A nanobody against L-rhamnose mutarotase

A proline in a surface loop of the target, bacterial L-rhamnose mutarotase, lies against several hydrophobic side chains of the starting nanobody. All structures and changes in binding described here are predictions, not measurements.

Target sequence: MKQAFVMQLKPGCEAQYRQRHDEIWPDLVVLLKDYGIADYHIYLQPQTLQLFAHCSVPDNFDGAALKQEAVMQRWWHSMSPLMATLPGSHEPLSIPLQPMFCLE

Starting nanobody, numbered sequentially rather than by an antibody scheme: QVQLVESGGGPVEAGGSLRLSCAASGRTDSIQIMAWFRQAPGKEREFLSVLVWGDGSTSIADSVKGRFTMSRDPAKITVYLQMNGLKPEDTAVYYCAAIRNLNLDVDLLTDEYDDWGQGTQVTVSS

This is the structural model for those sequences.
Amino acid sequence: MKQAFVMQLKPGCEAQYRQRHDEIWPDLVVLLKDYGIADYHIYLQPQTLQLFAHCSVPDNFDGAALKQEAVMQRWWHSMSPLMATLPGSHEPLSIPLQPMFCLE
Amino acid sequence: QVQLVESGGGPVEAGGSLRLSCAASGRTDSIQIMAWFRQAPGKEREFLSVLVWGDGSTSIADSVKGRFTMSRDPAKITVYLQMNGLKPEDTAVYYCAAIRNLNLDVDLLTDEYDDWGQGTQVTVSS
Repeated sequence: MKQAFVMQLKPGCEAQYRQRHDEIWPDLVVLLKDYGIADYHIYLQPQTLQLFAHCSVPDNFDGAALKQEAVMQRWWHSMSPLMATLPGSHEPLSIPLQPMFCLE
Repeated sequence: QVQLVESGGGPVEAGGSLRLSCAASGRTDSIQIMAWFRQAPGKEREFLSVLVWGDGSTSIADSVKGRFTMSRDPAKITVYLQMNGLKPEDTAVYYCAAIRNLNLDVDLLTDEYDDWGQGTQVTVSS
């Protein structure tokens, strides 16, 4: 199943955001793969600082459980100074994108 | 424009529960974020919870975490605030708010919402 969403990077945080993902925690990688997340790509629009992301998840993907994982929470806490988040949370503000076309 | 109408407020005894509803009408296909706030007499407006409309993701303020939950019914274009374990200090006017024109730089804790309901009174007696 494909998911796509947009997030917002804060001004001046481009290099640090990139570096944090280049140095992604090994136990976060294990966690994401255990949940079945695959083909996870993040792209930056450099004028707006929007981050466009897409990935594949299994049909039985439990996103609510993933959000409660301690590793996921710690990662979000570490990333939250660089990007827009949900109020009262360190979770990135993510707006789901509507699928418009798929070429098989 | 989006019109927001809150309901479900009223008096309740301490320890009790209420479910607030906020029904949206008008240009509802443009809604991106919905939220609950409250304001007690003589106090600043307090953020309670937010919901991303597209996937139903929510966040809840620490002050009410464990007691309040936010949810939606996409068919009715309605959000809910389930309030359990109510206390006299929860007495306030509860407001529903929506963002249609999301600038992702916006501070969702503040008054930067596009549309607001008129509010519904919740009064918790001891």

That proline, P87, meets the binder's F47, V50, L108 and L109, and its backbone hydrogen-bonds to binder S59. CDR2 also reaches the target's P96 and helical K67, while CDR3 covers target L93, I95 and the strand from V6 to Q8. Each variant is compared with the parent sequence, the best design up to that point.

V50T, in CDR2, is predicted to bind worse. Valine rests against target P87, whereas the threonine variant cannot be placed reliably on the target. The side chains are similar in shape, so a hydroxyl may be unwelcome here, but the uncertain structure leaves that a guess.

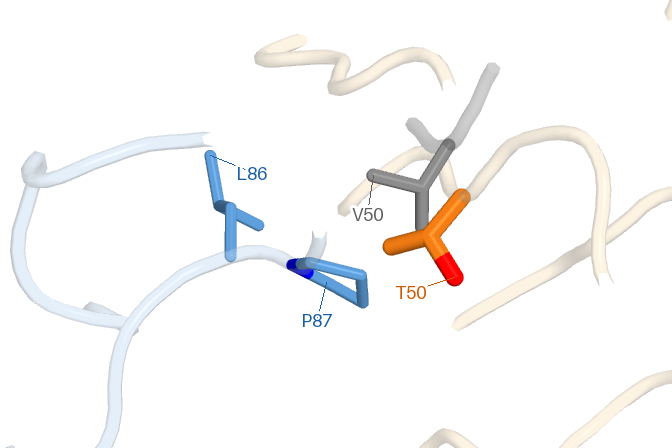
V50T near target L86 and P87, with the old side chain gray, the new one orange and target residues blue. Dashes in these pictures mark polar contacts in a single prediction; the text counts only contacts that most of the models share.

T58W in CDR2 and L104F in CDR3 are together predicted to be advantageous, and both enter the parent sequence. Position 58 only grazes target L86, before and after. F104 keeps the leucine's contacts with target V6, M7, Q8, L93 and I95. Its ring may fill that patch more fully, though neither change can be credited alone.

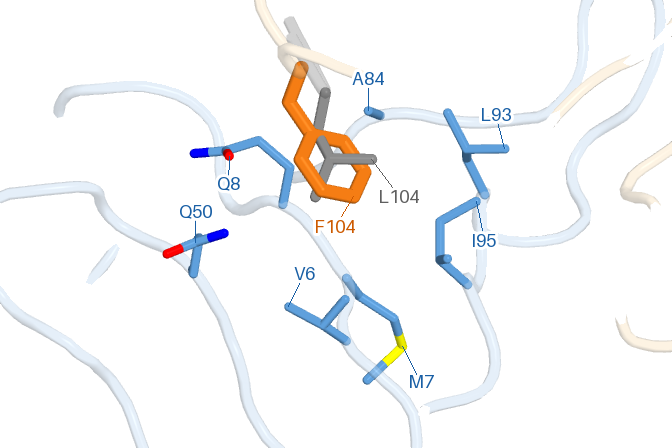
L104F with target V6, M7, Q8, L93 and I95.

D55N, in CDR2, scores above the parent sequence and is carried forward. Asparagine retains aspartate's contact with target P96 and adds a hydrogen bond to the backbone of S94. Replacing a charged carboxylate with an amide that can donate hydrogen bonds plausibly suits this loop.

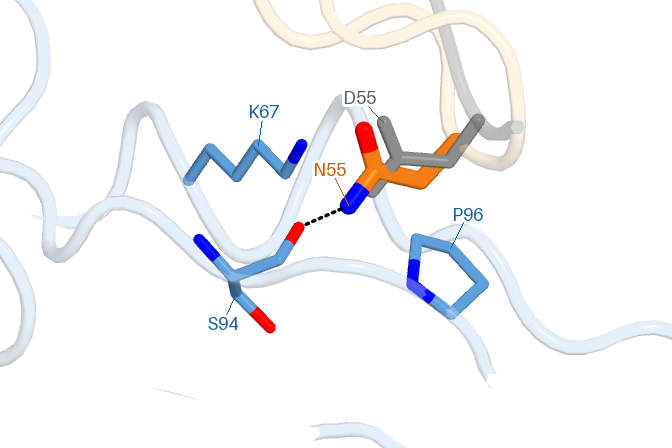
D55N with target K67, S94 and P96.

The pair W58S and F104L is predicted to bind worse. Position 58 remains at the margin of target L86, while leucine at 104 loses the ring's contact with M7. This fits a preference for phenylalanine, although losing tryptophan could also matter.

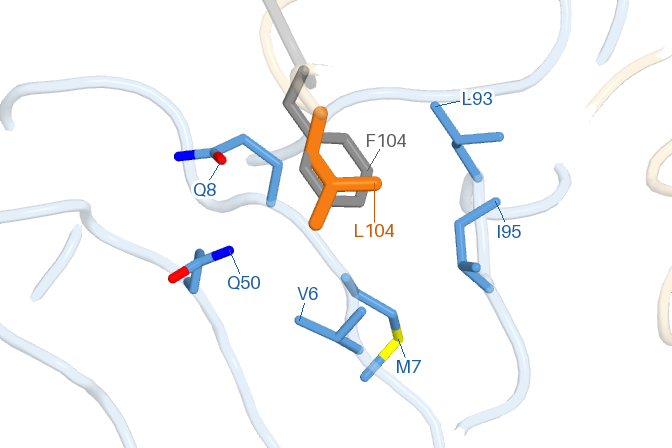
F104L with target V6, M7, Q8, L93 and I95.

Q32Y, in CDR1, scores below the parent sequence. Glutamine only brushes target I95, and tyrosine sits firmly against it. The added contact does not explain the outcome.

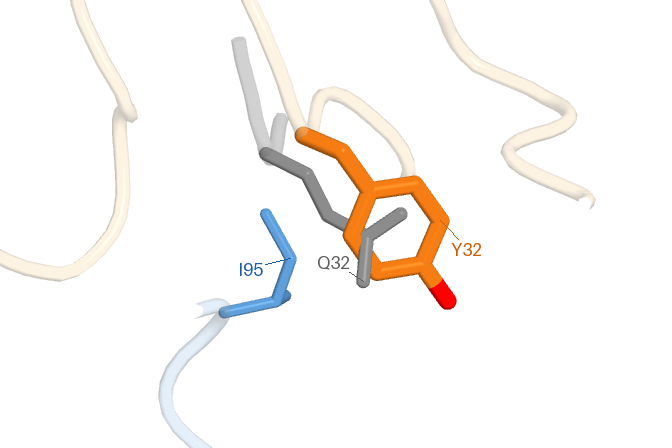
Q32Y beside target I95.

F104Y is predicted to be damaging. Tyrosine still touches target Q8, but leaves V6, M7, L93 and I95 for T48 and Q50, hydrogen-bonding to the latter. The hydroxyl apparently draws the ring toward polar partners, a poor trade for hydrophobic burial.

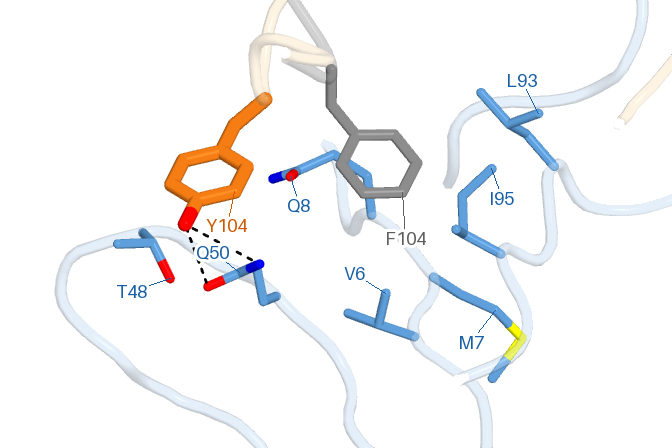
F104Y with target V6, M7, Q8, T48, Q50, L93 and I95.

Combining S59F in CDR2 with L109N in CDR3 is predicted to be severely damaging. Phenylalanine spreads over target P87, G88 and S89 but cannot make serine's hydrogen bond to the P87 backbone. Asparagine keeps the leucine's contact with P87, now with a polar group against the ring. Either could be costly.

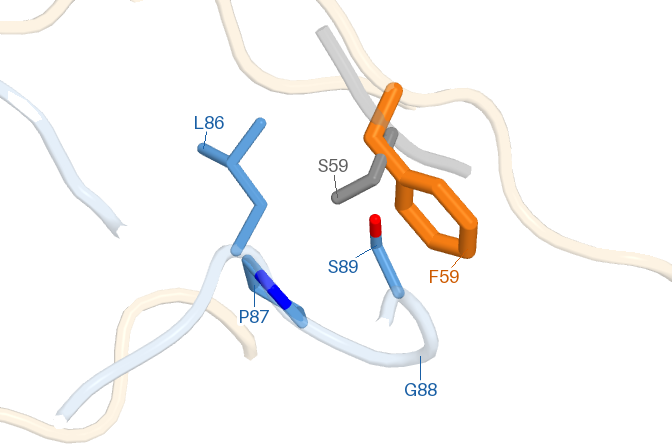
S59F with target L86, P87, G88 and S89.

A variant with G54S in CDR2 and L102I in CDR3 scores far below the parent sequence. Serine presses against target P96, which glycine only skims, and isoleucine meets I95 as leucine does. The binder's N55 loses its hydrogen bond to target S94. A side chain at 54 may disturb CDR2, but the change at 102 cannot be excluded.

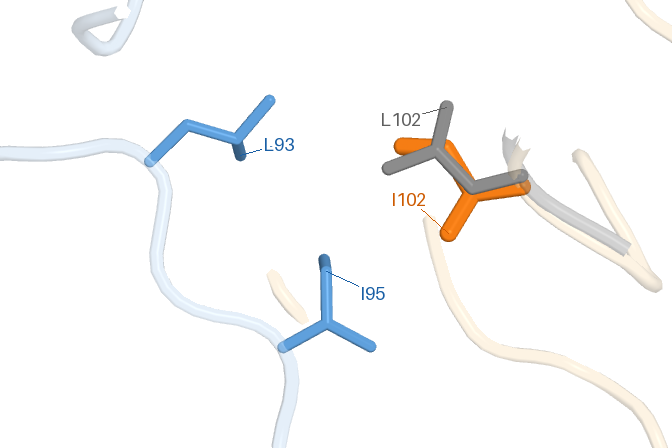
L102I with target L93 and I95.

For F104Q, the prediction is weaker binding. Glutamine touches and hydrogen-bonds to target Q8 but gives up V6, M7, L93 and I95, and the bond from binder N55 to target S94 disappears. As with tyrosine, a polar contact seems unable to replace the hydrophobic ones.

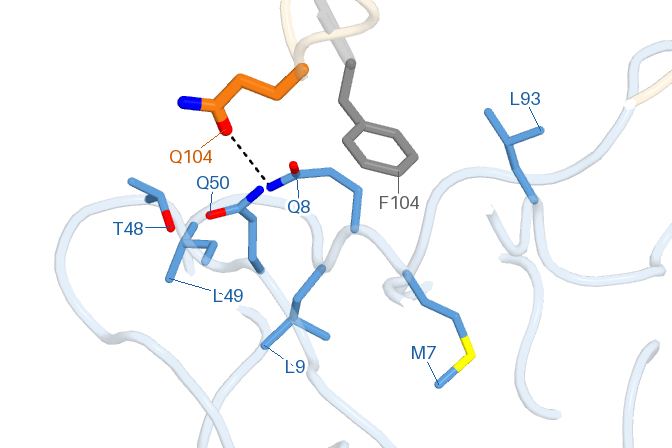
F104Q with target M7, Q8, T48, Q50 and L93.

L108M, in CDR3, is predicted to bind worse. Both side chains lie against target P87 and L93, so the contacts offer no explanation. Methionine's greater flexibility might make it costlier to hold in place.

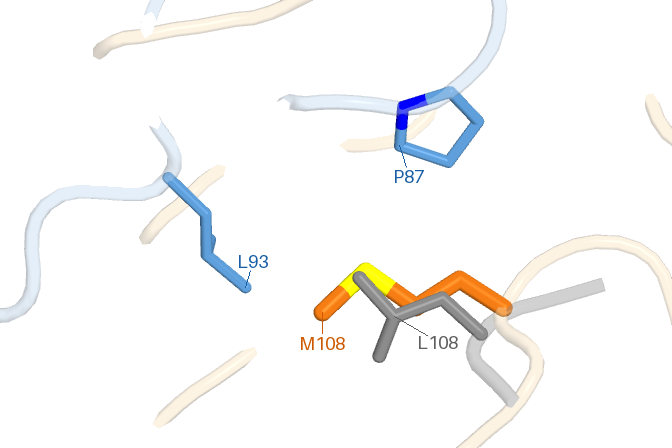
L108M with target P87 and L93.

Q32F scores below the parent sequence. Like tyrosine, phenylalanine turns a glancing contact with target I95 into a full one. The tyrosine hydroxyl is therefore unlikely to be the whole problem, though the contacts do not show why glutamine is preferred.

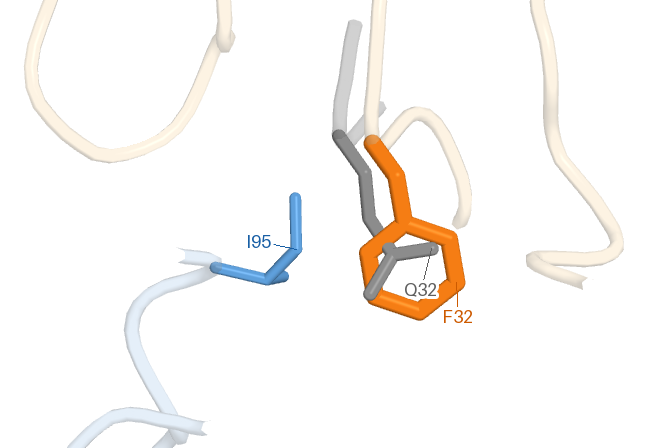
Q32F beside target I95.

G54D together with L108Q is predicted to be damaging. Aspartate moves against target P96, while glutamine gives up leucine's hold on P87 and L93 and finds no stable partner. Elsewhere, binder K65 hydrogen-bonds to the target's G88 backbone, and binder L109 and T110 pick up L93 and P87 respectively. These gains apparently fall short, and the cost cannot be divided between the changes.

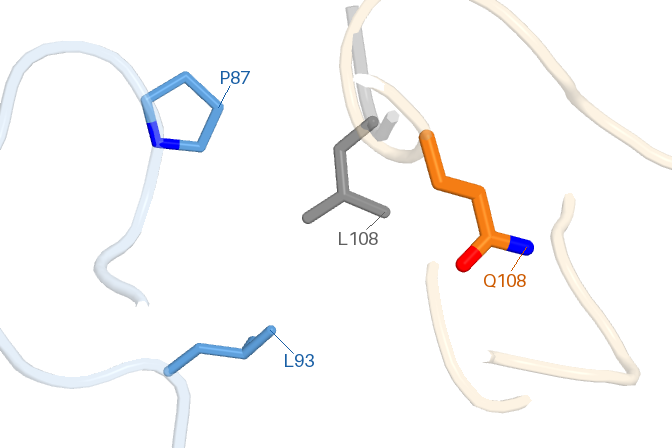
L108Q with target P87 and L93.

S57K, in CDR2, is predicted to bind far worse. In the parent sequence, serine hydrogen-bonds to both K67 and E91 of the target. Lysine forms a salt bridge with E91 but loses the bond to K67. A long, positive side chain is probably ill suited to a spot so near another lysine, whereas a small hydroxyl can serve both charges.

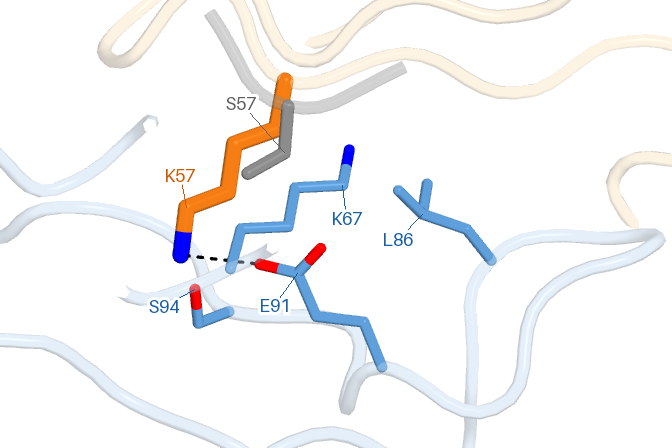
S57K with target K67, L86, E91 and S94.

S59K also scores far below the parent sequence. Lysine lies along target L86 and S89 without serine's hydrogen bond to the P87 backbone. Binder F47 comes off P87, and N55 loses its bond to target S94. This single change suggests that serine helps seat the surrounding interface.

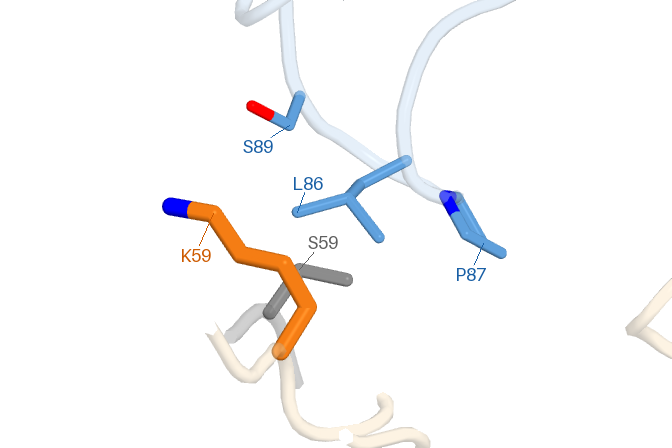
S59K with target L86, P87 and S89.

With N55Q and S59G together, predicted binding is much worse. The longer glutamine still reaches target P96 but misses the S94 backbone. Glycine is left with faint contacts to target L86 and P87, although binder I60 gains a main-chain hydrogen bond with P87. Losing the side-chain bonds probably outweighs that gain, with each change's share unknown.

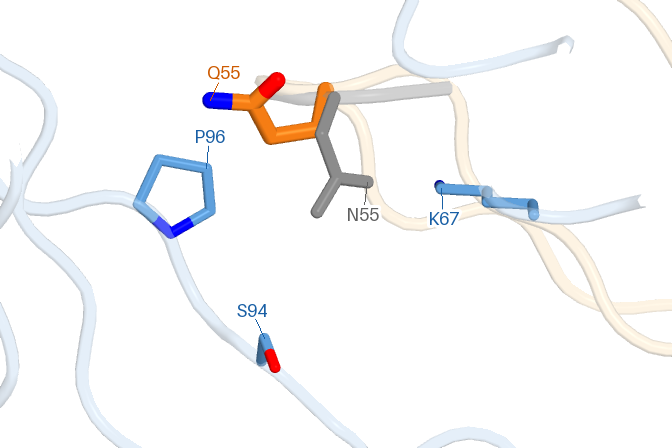
N55Q with target K67, S94 and P96.

The change S57T is predicted to be damaging. Threonine keeps the hydrogen bond to target K67 and adds contact with L86, but loses the bond to E91, while binder N55 releases target S94. Even an extra methyl group seems enough to upset the geometry.

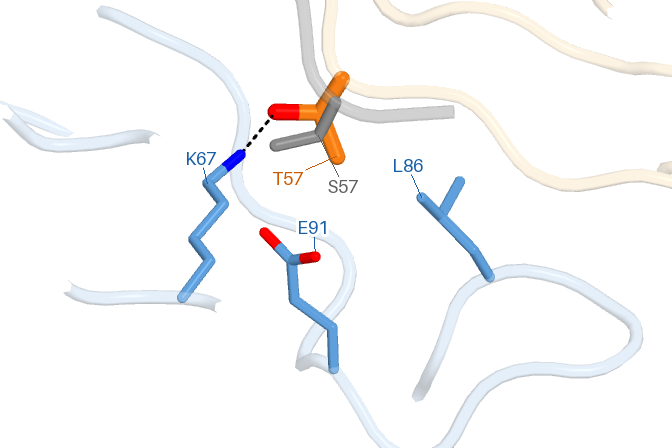
S57T with target K67, L86 and E91.

L108T is predicted to bind worse. The shorter, more polar threonine makes no lasting contact where leucine meets target P87 and L93. Binder S59 gains contact with target L86, and binder V106 with target K10 and A84, which suggests a shifted interface that does not make up the loss.

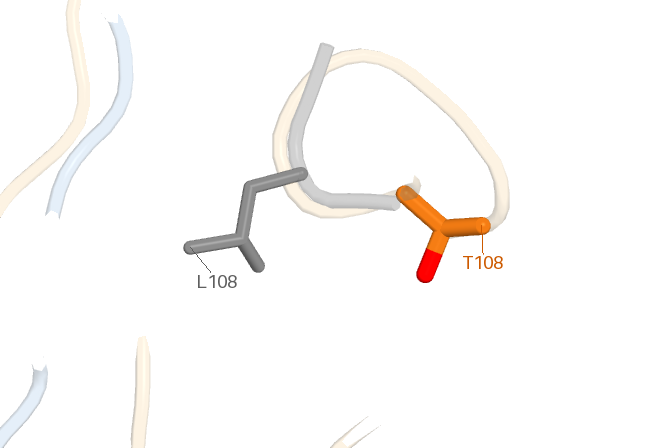
L108T, with the old binder laid onto the new pose and no target residue close enough to draw.

L102F scores above the parent sequence and is kept. Phenylalanine retains leucine's contact with target I95 and extends to L93, while binder K65 gains a hydrogen bond to the target's G88 backbone. The broader ring probably covers the neighboring hydrophobic side chains better.

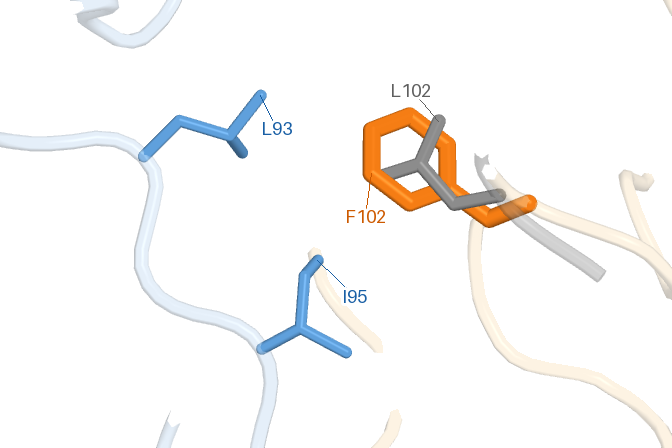
L102F with target L93 and I95.

The best design overall carries D55N, T58W, L102F and L104F. It is predicted to bind far better than the starting nanobody, and its interface is modelled with confidence.

Final sequence: QVQLVESGGGPVEAGGSLRLSCAASGRTDSIQIMAWFRQAPGKEREFLSVLVWGNGSWSIADSVKGRFTMSRDPAKITVYLQMNGLKPEDTAVYYCAAIRNFNFDVDLLTDEYDDWGQGTQVTVSS

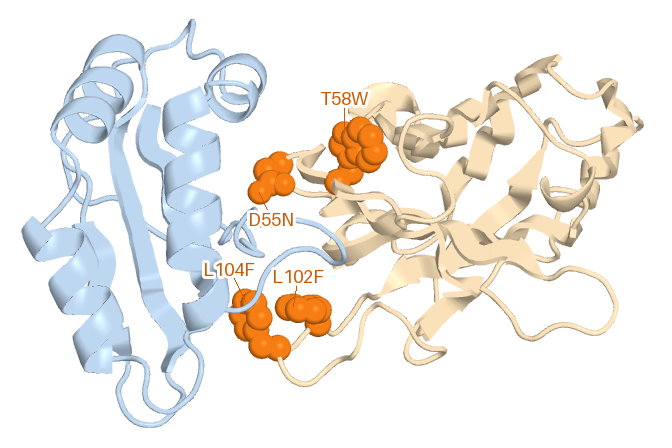
The final complex, with the target pale blue, the binder pale orange and side chains that differ from the start as orange spheres.

The predictions favor a binder that covers two largely hydrophobic patches on this target. Phenylalanines at binder positions 102 and 104 lie over L93 and I95, with F104 also reaching V6, M7 and Q8. Target P87 is surrounded by the binder's F47, V50, L108 and L109; valine at 50 and leucine at 108 are preferred to the alternatives tried.

Around these patches, the predictions favor short polar side chains in CDR2: N55 for the target's S94 backbone, S57 for K67 and E91, and S59 for the P87 backbone. W58 is retained without separate evidence of benefit, and glycine is the cautious choice at 54, where replacements are tested only in pairs. They argue against polar groups at 50, 104 and 108, larger side chains at 57 and 59, and aromatic rings at 32, even where these bring a new contact, hydrogen bond or salt bridge.